Engineer: The target is a hemerythrin domain-containing protein from Gammaproteobacteria.

Target sequence: MTSIPDYMTSKHRECDDYFTEAESAVAKDNWSEAETKWQLFSDEFAQHLSQEEETLFPQFEQATGMTAGPTQVMRMEHQQMRALVQDMNNALEKKLKDEYLGLSETLMVMMQQHNMKEEMMLYPMMAQHLTNGEQLISSFEAS

Starting minibinder sequence: MTEEELYLIVKKIRDLFGLPPEVSDDFAVGAVQRYIKNEGYDRLHLDFTPEEREIVKKMVREGRQ

Predicted structure:
Amino acid sequence: MTSIPDYMTSKHRECDDYFTEAESAVAKDNWSEAETKWQLFSDEFAQHLSQEEETLFPQFEQATGMTAGPTQVMRMEHQQMRALVQDMNNALEKKLKDEYLGLSETLMVMMQQHNMKEEMMLYPMMAQHLTNGEQLISSFEAS
Amino acid sequence: MTEEELYLIVKKIRDLFGLPPEVSDDFAVGAVQRYIKNEGYDRLHLDFTPEEREIVKKMVREGRQ
């Protein structure tokens, strides 16, 4: 049975890998590979945020009463990252290499800071407060 | 590590993560210690100053008693 911290952290690493591969492809002007890897990143990232916002955050908030705490911080950062992803989608579509790579550097920093907060603190708090955490992860894996 | 160092790093952790009062200091410290054991210190550089990172290192070493 996979825990919330183990599963969600592994998804951070999967997103990181696709992101890095897309950035490398753009740096080498390999736009076909860049599009492929960026799509894998975008799909995994969107699913990951959805799992948090639609399932994990609401259940944590309900179980703990912490609605103005760490999940609120994470939701705000999700909005900021979505805006960056949209800008990078546009840059990739137009093959604007310098724009994409500049945005990529900004998003990479933002994701690293965001992911550390979840991995260090929020996911362990979820594991502590959600007795059904492994069942929730099983539902993610079935999808 | 000193009581002042512990206060500083706990306050940093609480501010960084938006931790409300019902989350204990012991939980916050334990979470950092566990994270460092699994991921190492390199992921701290974006949010922690060099001084704060040295305090975290002391905290991890002393938590292995």

Analyst: Every structure and binding outcome here is a computational prediction rather than a laboratory measurement.

Engineer: The first mutant changes the binder's proline 20 to tyrosine. That loop proline rests against the target's Met66. What happens?

Analyst: Predicted binding is reduced, so the starting design remains the baseline. The mutant cannot be placed reliably on the target. The loop may lack room for a large ring.

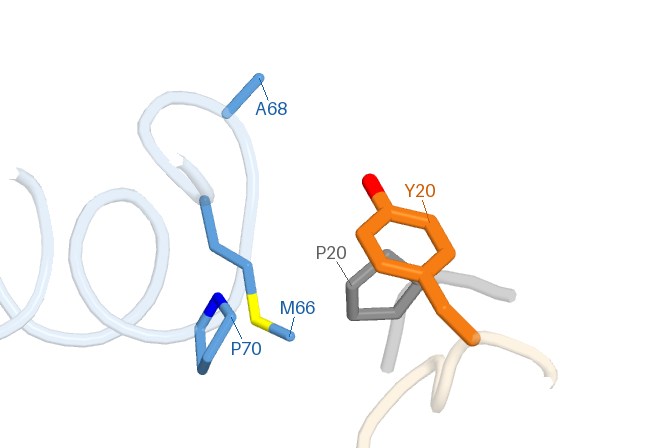
Proline 20 to tyrosine, with the old side chain in gray, the new one in orange, and target Met66, Ala68 and Pro70 in blue. Dashes in these pictures mark polar contacts in a single prediction; a bond that most other predictions lack is treated as absent in the text.

Engineer: Next door, the loop's leucine lies against target Met121. What about leucine 19 to tyrosine?

Analyst: The modelled interaction gets much weaker. No dependable bound arrangement emerges, but a rigid ring with a polar hydroxyl plausibly suits this greasy spot poorly.

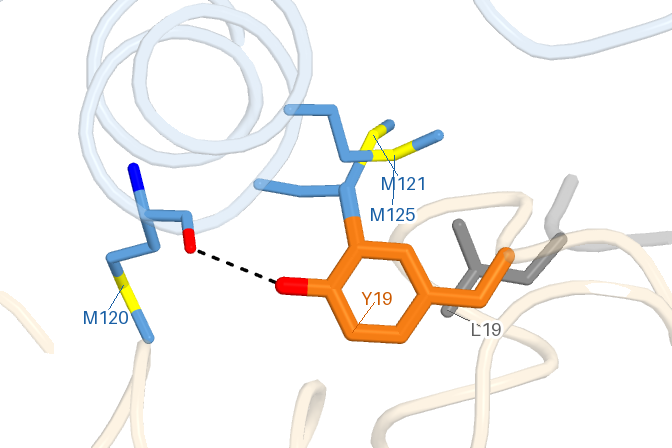
Leucine 19 to tyrosine, with target Met120, Met121 and Met125.

Engineer: In the binder's first helix, Phe17 contacts target Lys117, Met120 and Met121. How does phenylalanine 17 to glutamine fare?

Analyst: The predicted effect is negative. The new contacts are uncertain, though burying a polar amide among methionines would probably cost hydrogen bonds to water without replacing them.

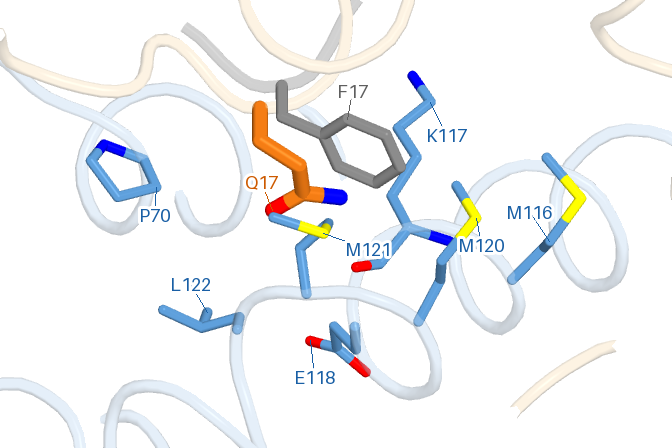
Phenylalanine 17 to glutamine, among target residues including Lys117, Met120 and Met121.

Engineer: And phenylalanine 17 to methionine, starting from those same contacts?

Analyst: Predicted binding is greatly improved, and this mutant becomes the baseline. Met17 sits against target Lys117 and Met121, giving up Met120. A side chain that is still hydrophobic but can bend probably fits this surface better than a flat ring.

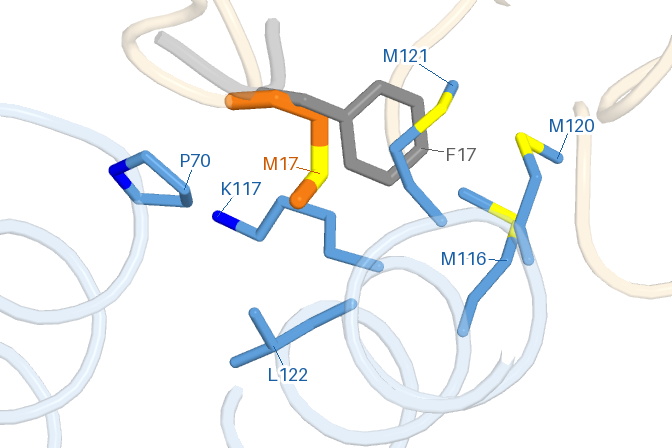
Phenylalanine 17 to methionine, among target residues including Lys117, Met120 and Met121.

Engineer: A turn away, binder Ile13 only grazes target Met121. What does isoleucine 13 to valine do?

Analyst: It weakens the modelled interaction. Val13 actually settles against Met121, and binder Met17 and Leu19 reach target Met74 and Pro70, respectively. However, binder Val23, Val32 and Arg43 lose their respective contacts with target Met66, Met120 and Met116. The smaller side chain may shift how the whole binder sits.

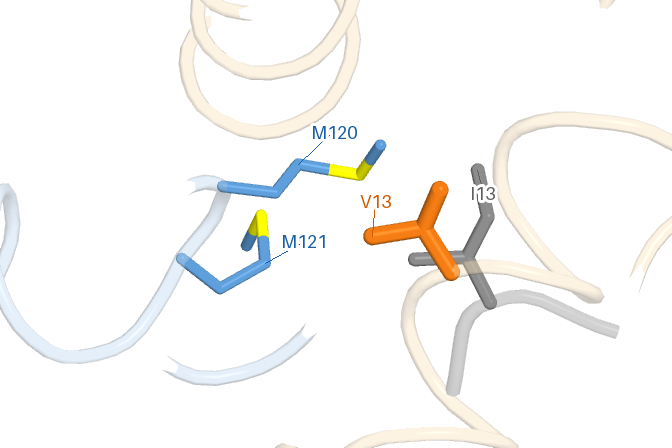
Isoleucine 13 to valine, with target Met120 and Met121.

Engineer: Gly18 in the binder's loop lightly brushes target Gly69, Pro70 and Val73. What comes of glycine 18 to valine?

Analyst: A strongly negative predicted effect, with no trustworthy placement of the binder. Glycine allows backbone angles that valine resists, so the edit could distort the turn or crowd the target.

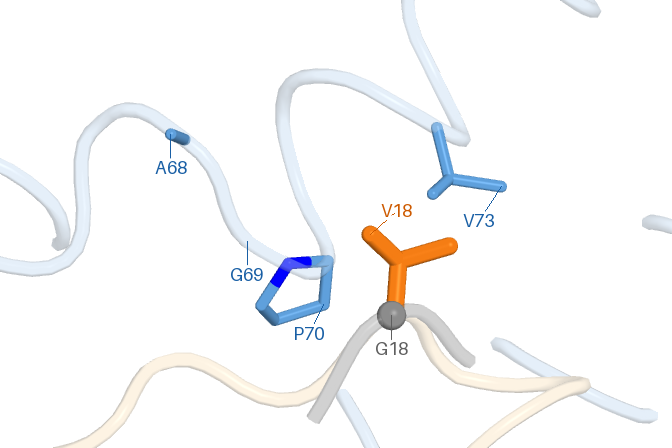
Glycine 18 to valine, overlaid on the baseline's pose, with target Ala68, Gly69, Pro70 and Val73.

Engineer: Back at the binder proline that meets target Met66, what about proline 20 to isoleucine?

Analyst: Predicted binding is sharply reduced. The complex is too uncertain to read contacts from. As with tyrosine, extra bulk may be hard to accommodate here.

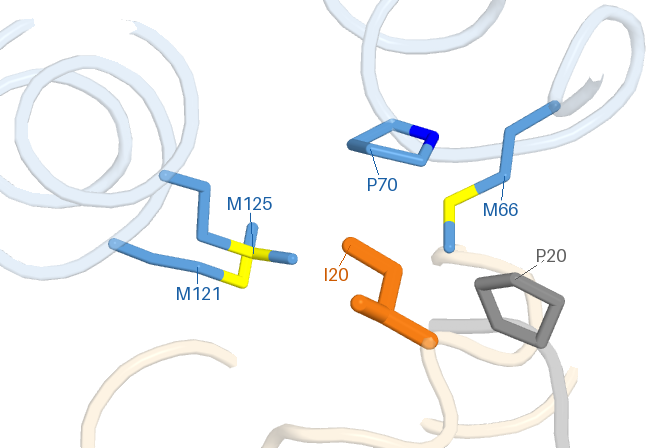
Proline 20 to isoleucine, with target Met66, Pro70, Met121 and Met125.

Engineer: Ala31, in the binder's second helix, sits against target Met121. How does alanine 31 to valine compare?

Analyst: The modelled interaction is far weaker, and the binder's position becomes unclear. The helix probably approaches the target too closely here to admit a branched side chain.

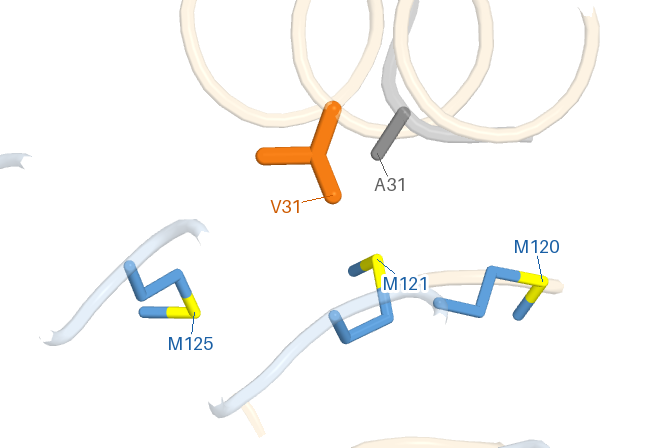
Alanine 31 to valine, with target Met120, Met121 and Met125.

Engineer: The binder's loop also touches target Met66 through Val23. What follows from valine 23 to phenylalanine?

Analyst: A large reduction in predicted binding. There is no reliable structure to explain it, though the ring may be too big for the space between loop and target.

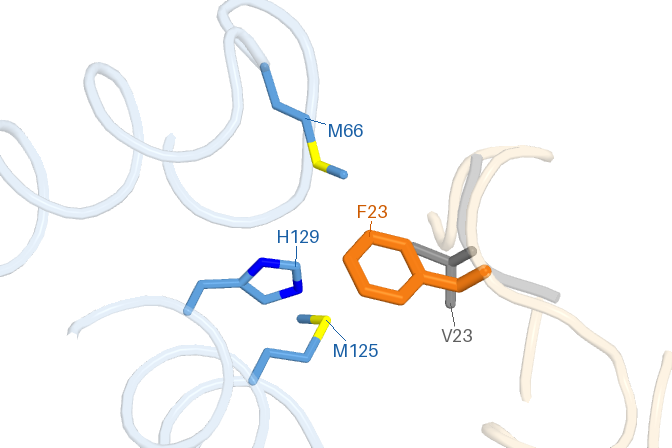
Valine 23 to phenylalanine, with target Met66, Met125 and His129.

Engineer: In the binder's third helix, Asp47 hydrogen-bonds to target Gln113 and lies against it and Met116. What about aspartate 47 to asparagine?

Analyst: The predicted effect is positive, so Asn47 joins Met17 in the baseline. It hydrogen-bonds to the backbone of target Gln113 and contacts Gln113, Met116 and Lys117. Binder Leu46 gains target Met116 and binder Phe48 gains target Met120, while binder Arg43 leaves Met116. Unlike a carboxylate, the amide can donate a hydrogen bond to a backbone carbonyl, and being neutral it is probably easier to bury.

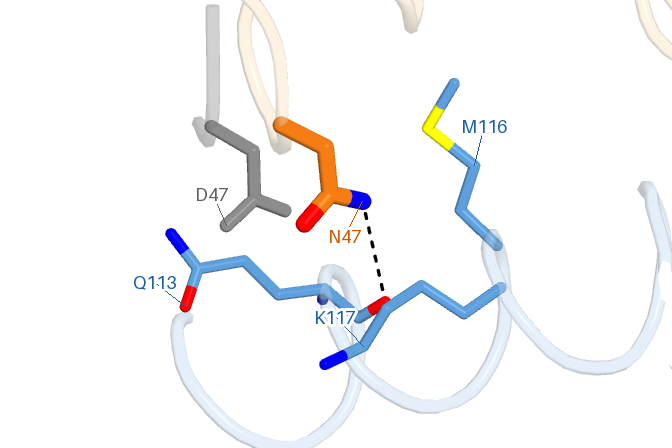
Aspartate 47 to asparagine, with target Gln113, Met116 and Lys117.

Engineer: On that baseline, binder Pro20 still leans on target Met66. What does proline 20 to threonine give?

Analyst: Predicted binding is essentially unchanged, and proline stays. Thr20 only skims Met66, while binder Glu22 picks up contact with it. Although the baselines differ, comparison with tyrosine and isoleucine suggests that compactness matters more than the proline ring itself.

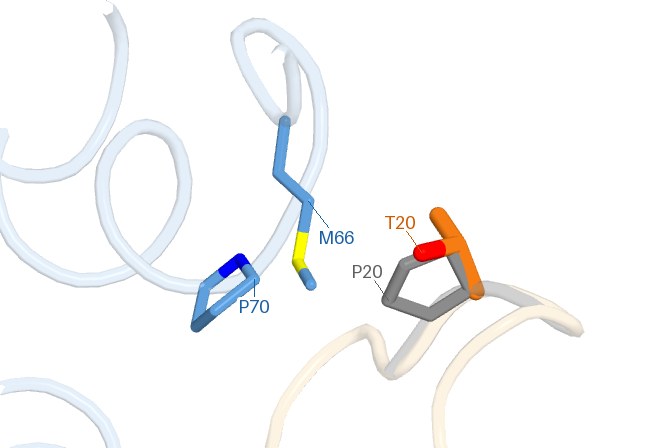
Proline 20 to threonine, with target Met66 and Pro70.

Engineer: Binder Leu19 now touches target Met121 and Met125. How about leucine 19 to tryptophan?

Analyst: The modelled interaction gets weaker. Trp19 spreads across target Phe60, Met66, Pro70, Met121, Leu122 and Met125, but binder Val23 trades Met66 for Met125, and binder Leu46 loses target Met116. The big ring may displace its neighbors, so a wider footprint need not mean a better fit.

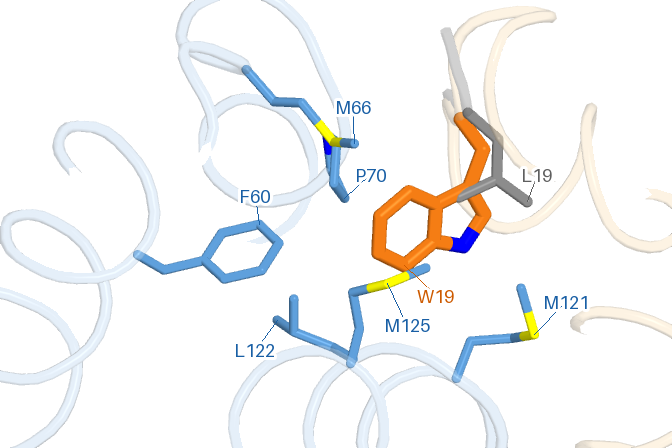
Leucine 19 to tryptophan, with target Phe60, Met66, Pro70, Met121, Leu122 and Met125.

Engineer: Leu16, in the binder's first helix, rests on target Lys117. What is the effect of leucine 16 to tyrosine?

Analyst: Predicted binding is greatly reduced. Tyr16 still meets Lys117, but binder Leu46 and Asn47 lose their hydrogen bonds to target Gln113, and Leu46 leaves target Gln112. Despite some new contacts elsewhere, the larger ring may lever the third helix out of position.

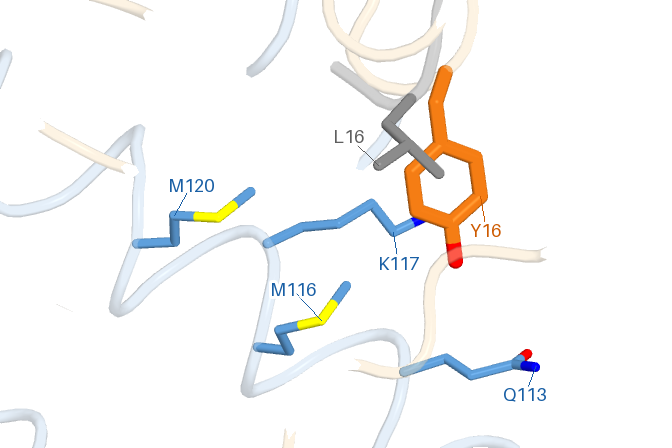
Leucine 16 to tyrosine, with target Gln113, Met116, Lys117 and Met120.

Engineer: Binder Asn47 bonds to the target's Gln113 backbone and touches Gln113, Met116 and Lys117. What about asparagine 47 to tryptophan?

Analyst: That edit has a negative predicted effect. Trp47 keeps the hydrogen bond and reaches target Met120, but no longer nestles against Gln113. Binder Phe48 loses target Met116, and binder Val32 loses Met120. The ring seems to compete with its own neighbors for space.

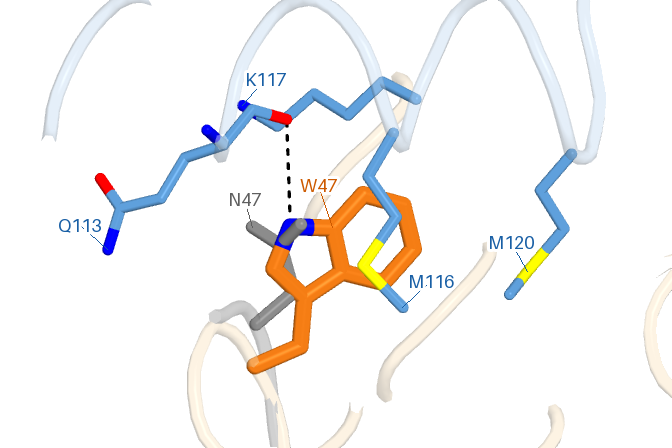
Asparagine 47 to tryptophan, with target Gln113, Met116, Lys117 and Met120.

Engineer: Returning to the loop residue on target Met121 and Met125, how does leucine 19 to phenylalanine do?

Analyst: Predicted binding is reduced. Phe19 keeps those contacts and adds target Pro70, but binder Val23, Ala31 and Val32 come away from target Met66, Met121 and Met120, respectively. Every aromatic tried here falls short of leucine, which suggests a problem of shape beyond tyrosine's hydroxyl.

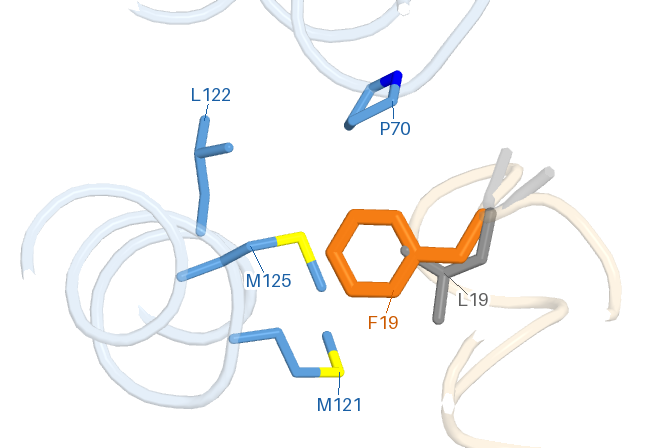
Leucine 19 to phenylalanine, with target Pro70, Met121, Leu122 and Met125.

Engineer: In this baseline, Glu39 on the binder's second helix only just reaches target Arg13. What happens with glutamate 39 to aspartate?

Analyst: The modelled interaction weakens. Asp39 makes no consistent contact with the target. The charge is the same, but the shorter side chain probably cannot bring it close enough to the arginine.

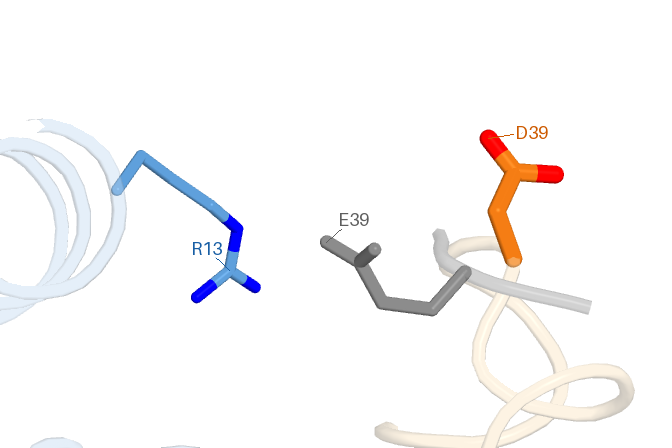
Glutamate 39 to aspartate, with target Arg13.

Engineer: On the same helix, Ala28 makes glancing contact with target Met121. What about alanine 28 to isoleucine?

Analyst: The modelled interaction gets stronger, and Ile28 enters the baseline. It still only grazes Met121, so its own contacts do not explain the gain. Binder Ile13 now meets Met121, binder Leu19 exchanges Met121 for target Pro70, and binder Val32 and Leu46 lose their methionine contacts. The added bulk may adjust how the binder's helices fit together.

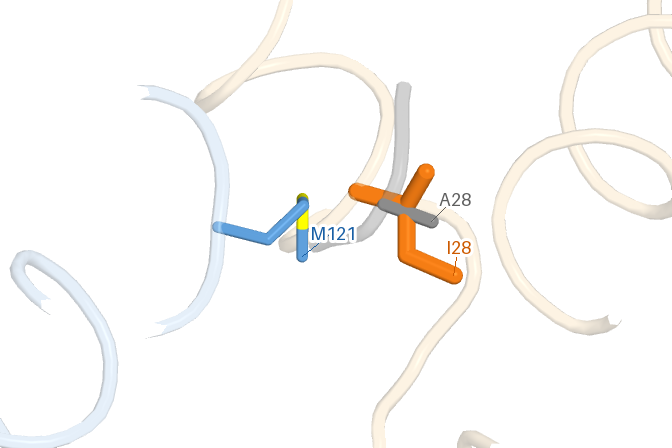
Alanine 28 to isoleucine, with target Met121.

Engineer: Further along that helix, Arg34 brushes target Pro124. How does arginine 34 to tyrosine turn out?

Analyst: The predicted effect is about neutral, so arginine is kept. Tyr34 has no lasting contact with the target, which suggests a peripheral position.

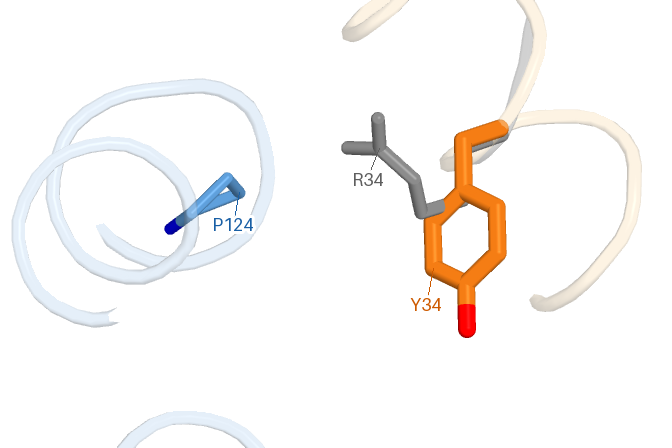
Arginine 34 to tyrosine, with target Pro124.

Engineer: Its binder neighbor Tyr35 lies against target Met116, Glu119 and Met120. What about tyrosine 35 to phenylalanine?

Analyst: Predicted binding is much reduced. Phe35 touches the same residues, but elsewhere binder Met17, Phe27 and Ala31 lose target Met74, Gln128 and Met121, respectively, while binder Val32 and His45 gain contacts. The hydroxyl may help orient the binder near Glu119, though no hydrogen bond is evident and the cause remains uncertain.

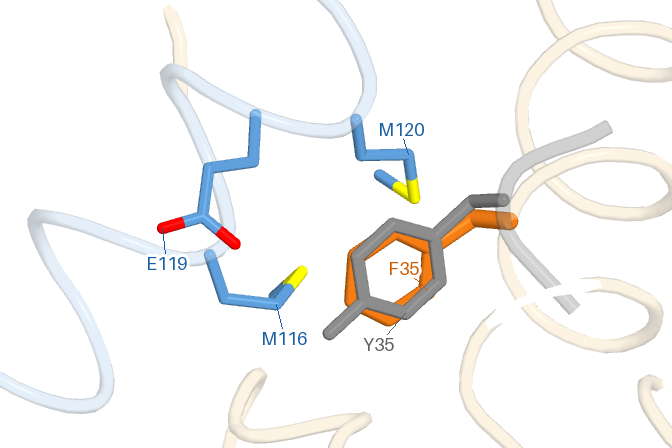
Tyrosine 35 to phenylalanine, with target Met116, Glu119 and Met120.

Engineer: Which design ranks highest overall?

Analyst: The one combining phenylalanine 17 to methionine, aspartate 47 to asparagine and alanine 28 to isoleucine. Its predicted binding is greatly improved over the start, and its interface is modelled with confidence.

Final sequence: MTEEELYLIVKKIRDLMGLPPEVSDDFIVGAVQRYIKNEGYDRLHLNFTPEEREIVKKMVREGRQ

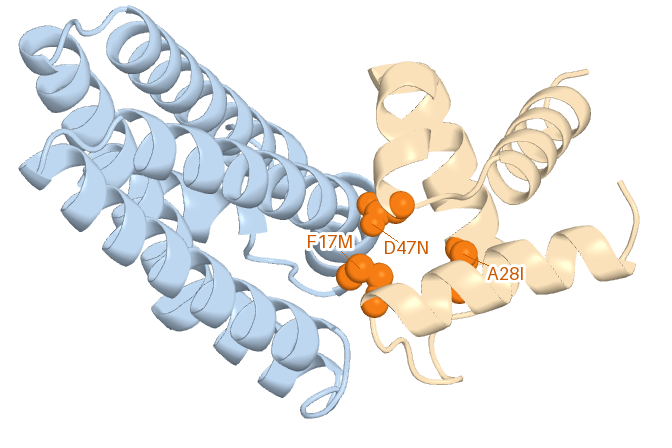
The whole final complex, with the target in pale blue, the binder in pale orange and the side chains that differ from the start as orange spheres.

Engineer: So what does this target want from a binder?

Analyst: The predictions favor closely fitted hydrophobic side chains over its methionine-rich surface. Binder position 17 does best with flexible methionine against target Met74, Lys117 and Met121, supported by aliphatic binder residues Ile13, Leu16, Leu19 and Val23. On the second helix, they favor small Ala31 against target Met121, bulkier isoleucine at 28, and Tyr35 with its hydroxyl. Binder Phe27 covers target Met121, Pro124, Met125 and Gln128, though no mutant tests it.

Among polar contacts, they favor a compact, neutral hydrogen-bond donor at binder position 47, which holds target Gln113 together with the backbone of binder Leu46. Position 39 prefers glutamate, long enough for a salt bridge to target Arg13.

The predictions disfavor aromatic rings at binder positions 16, 19, 23 and 47, a polar amide at 17, valine at 18 or 31, bulky residues at 20, and shorter side chains at 13 or 39. They tend to reward side chains that fit the available space over those that simply touch more of the target.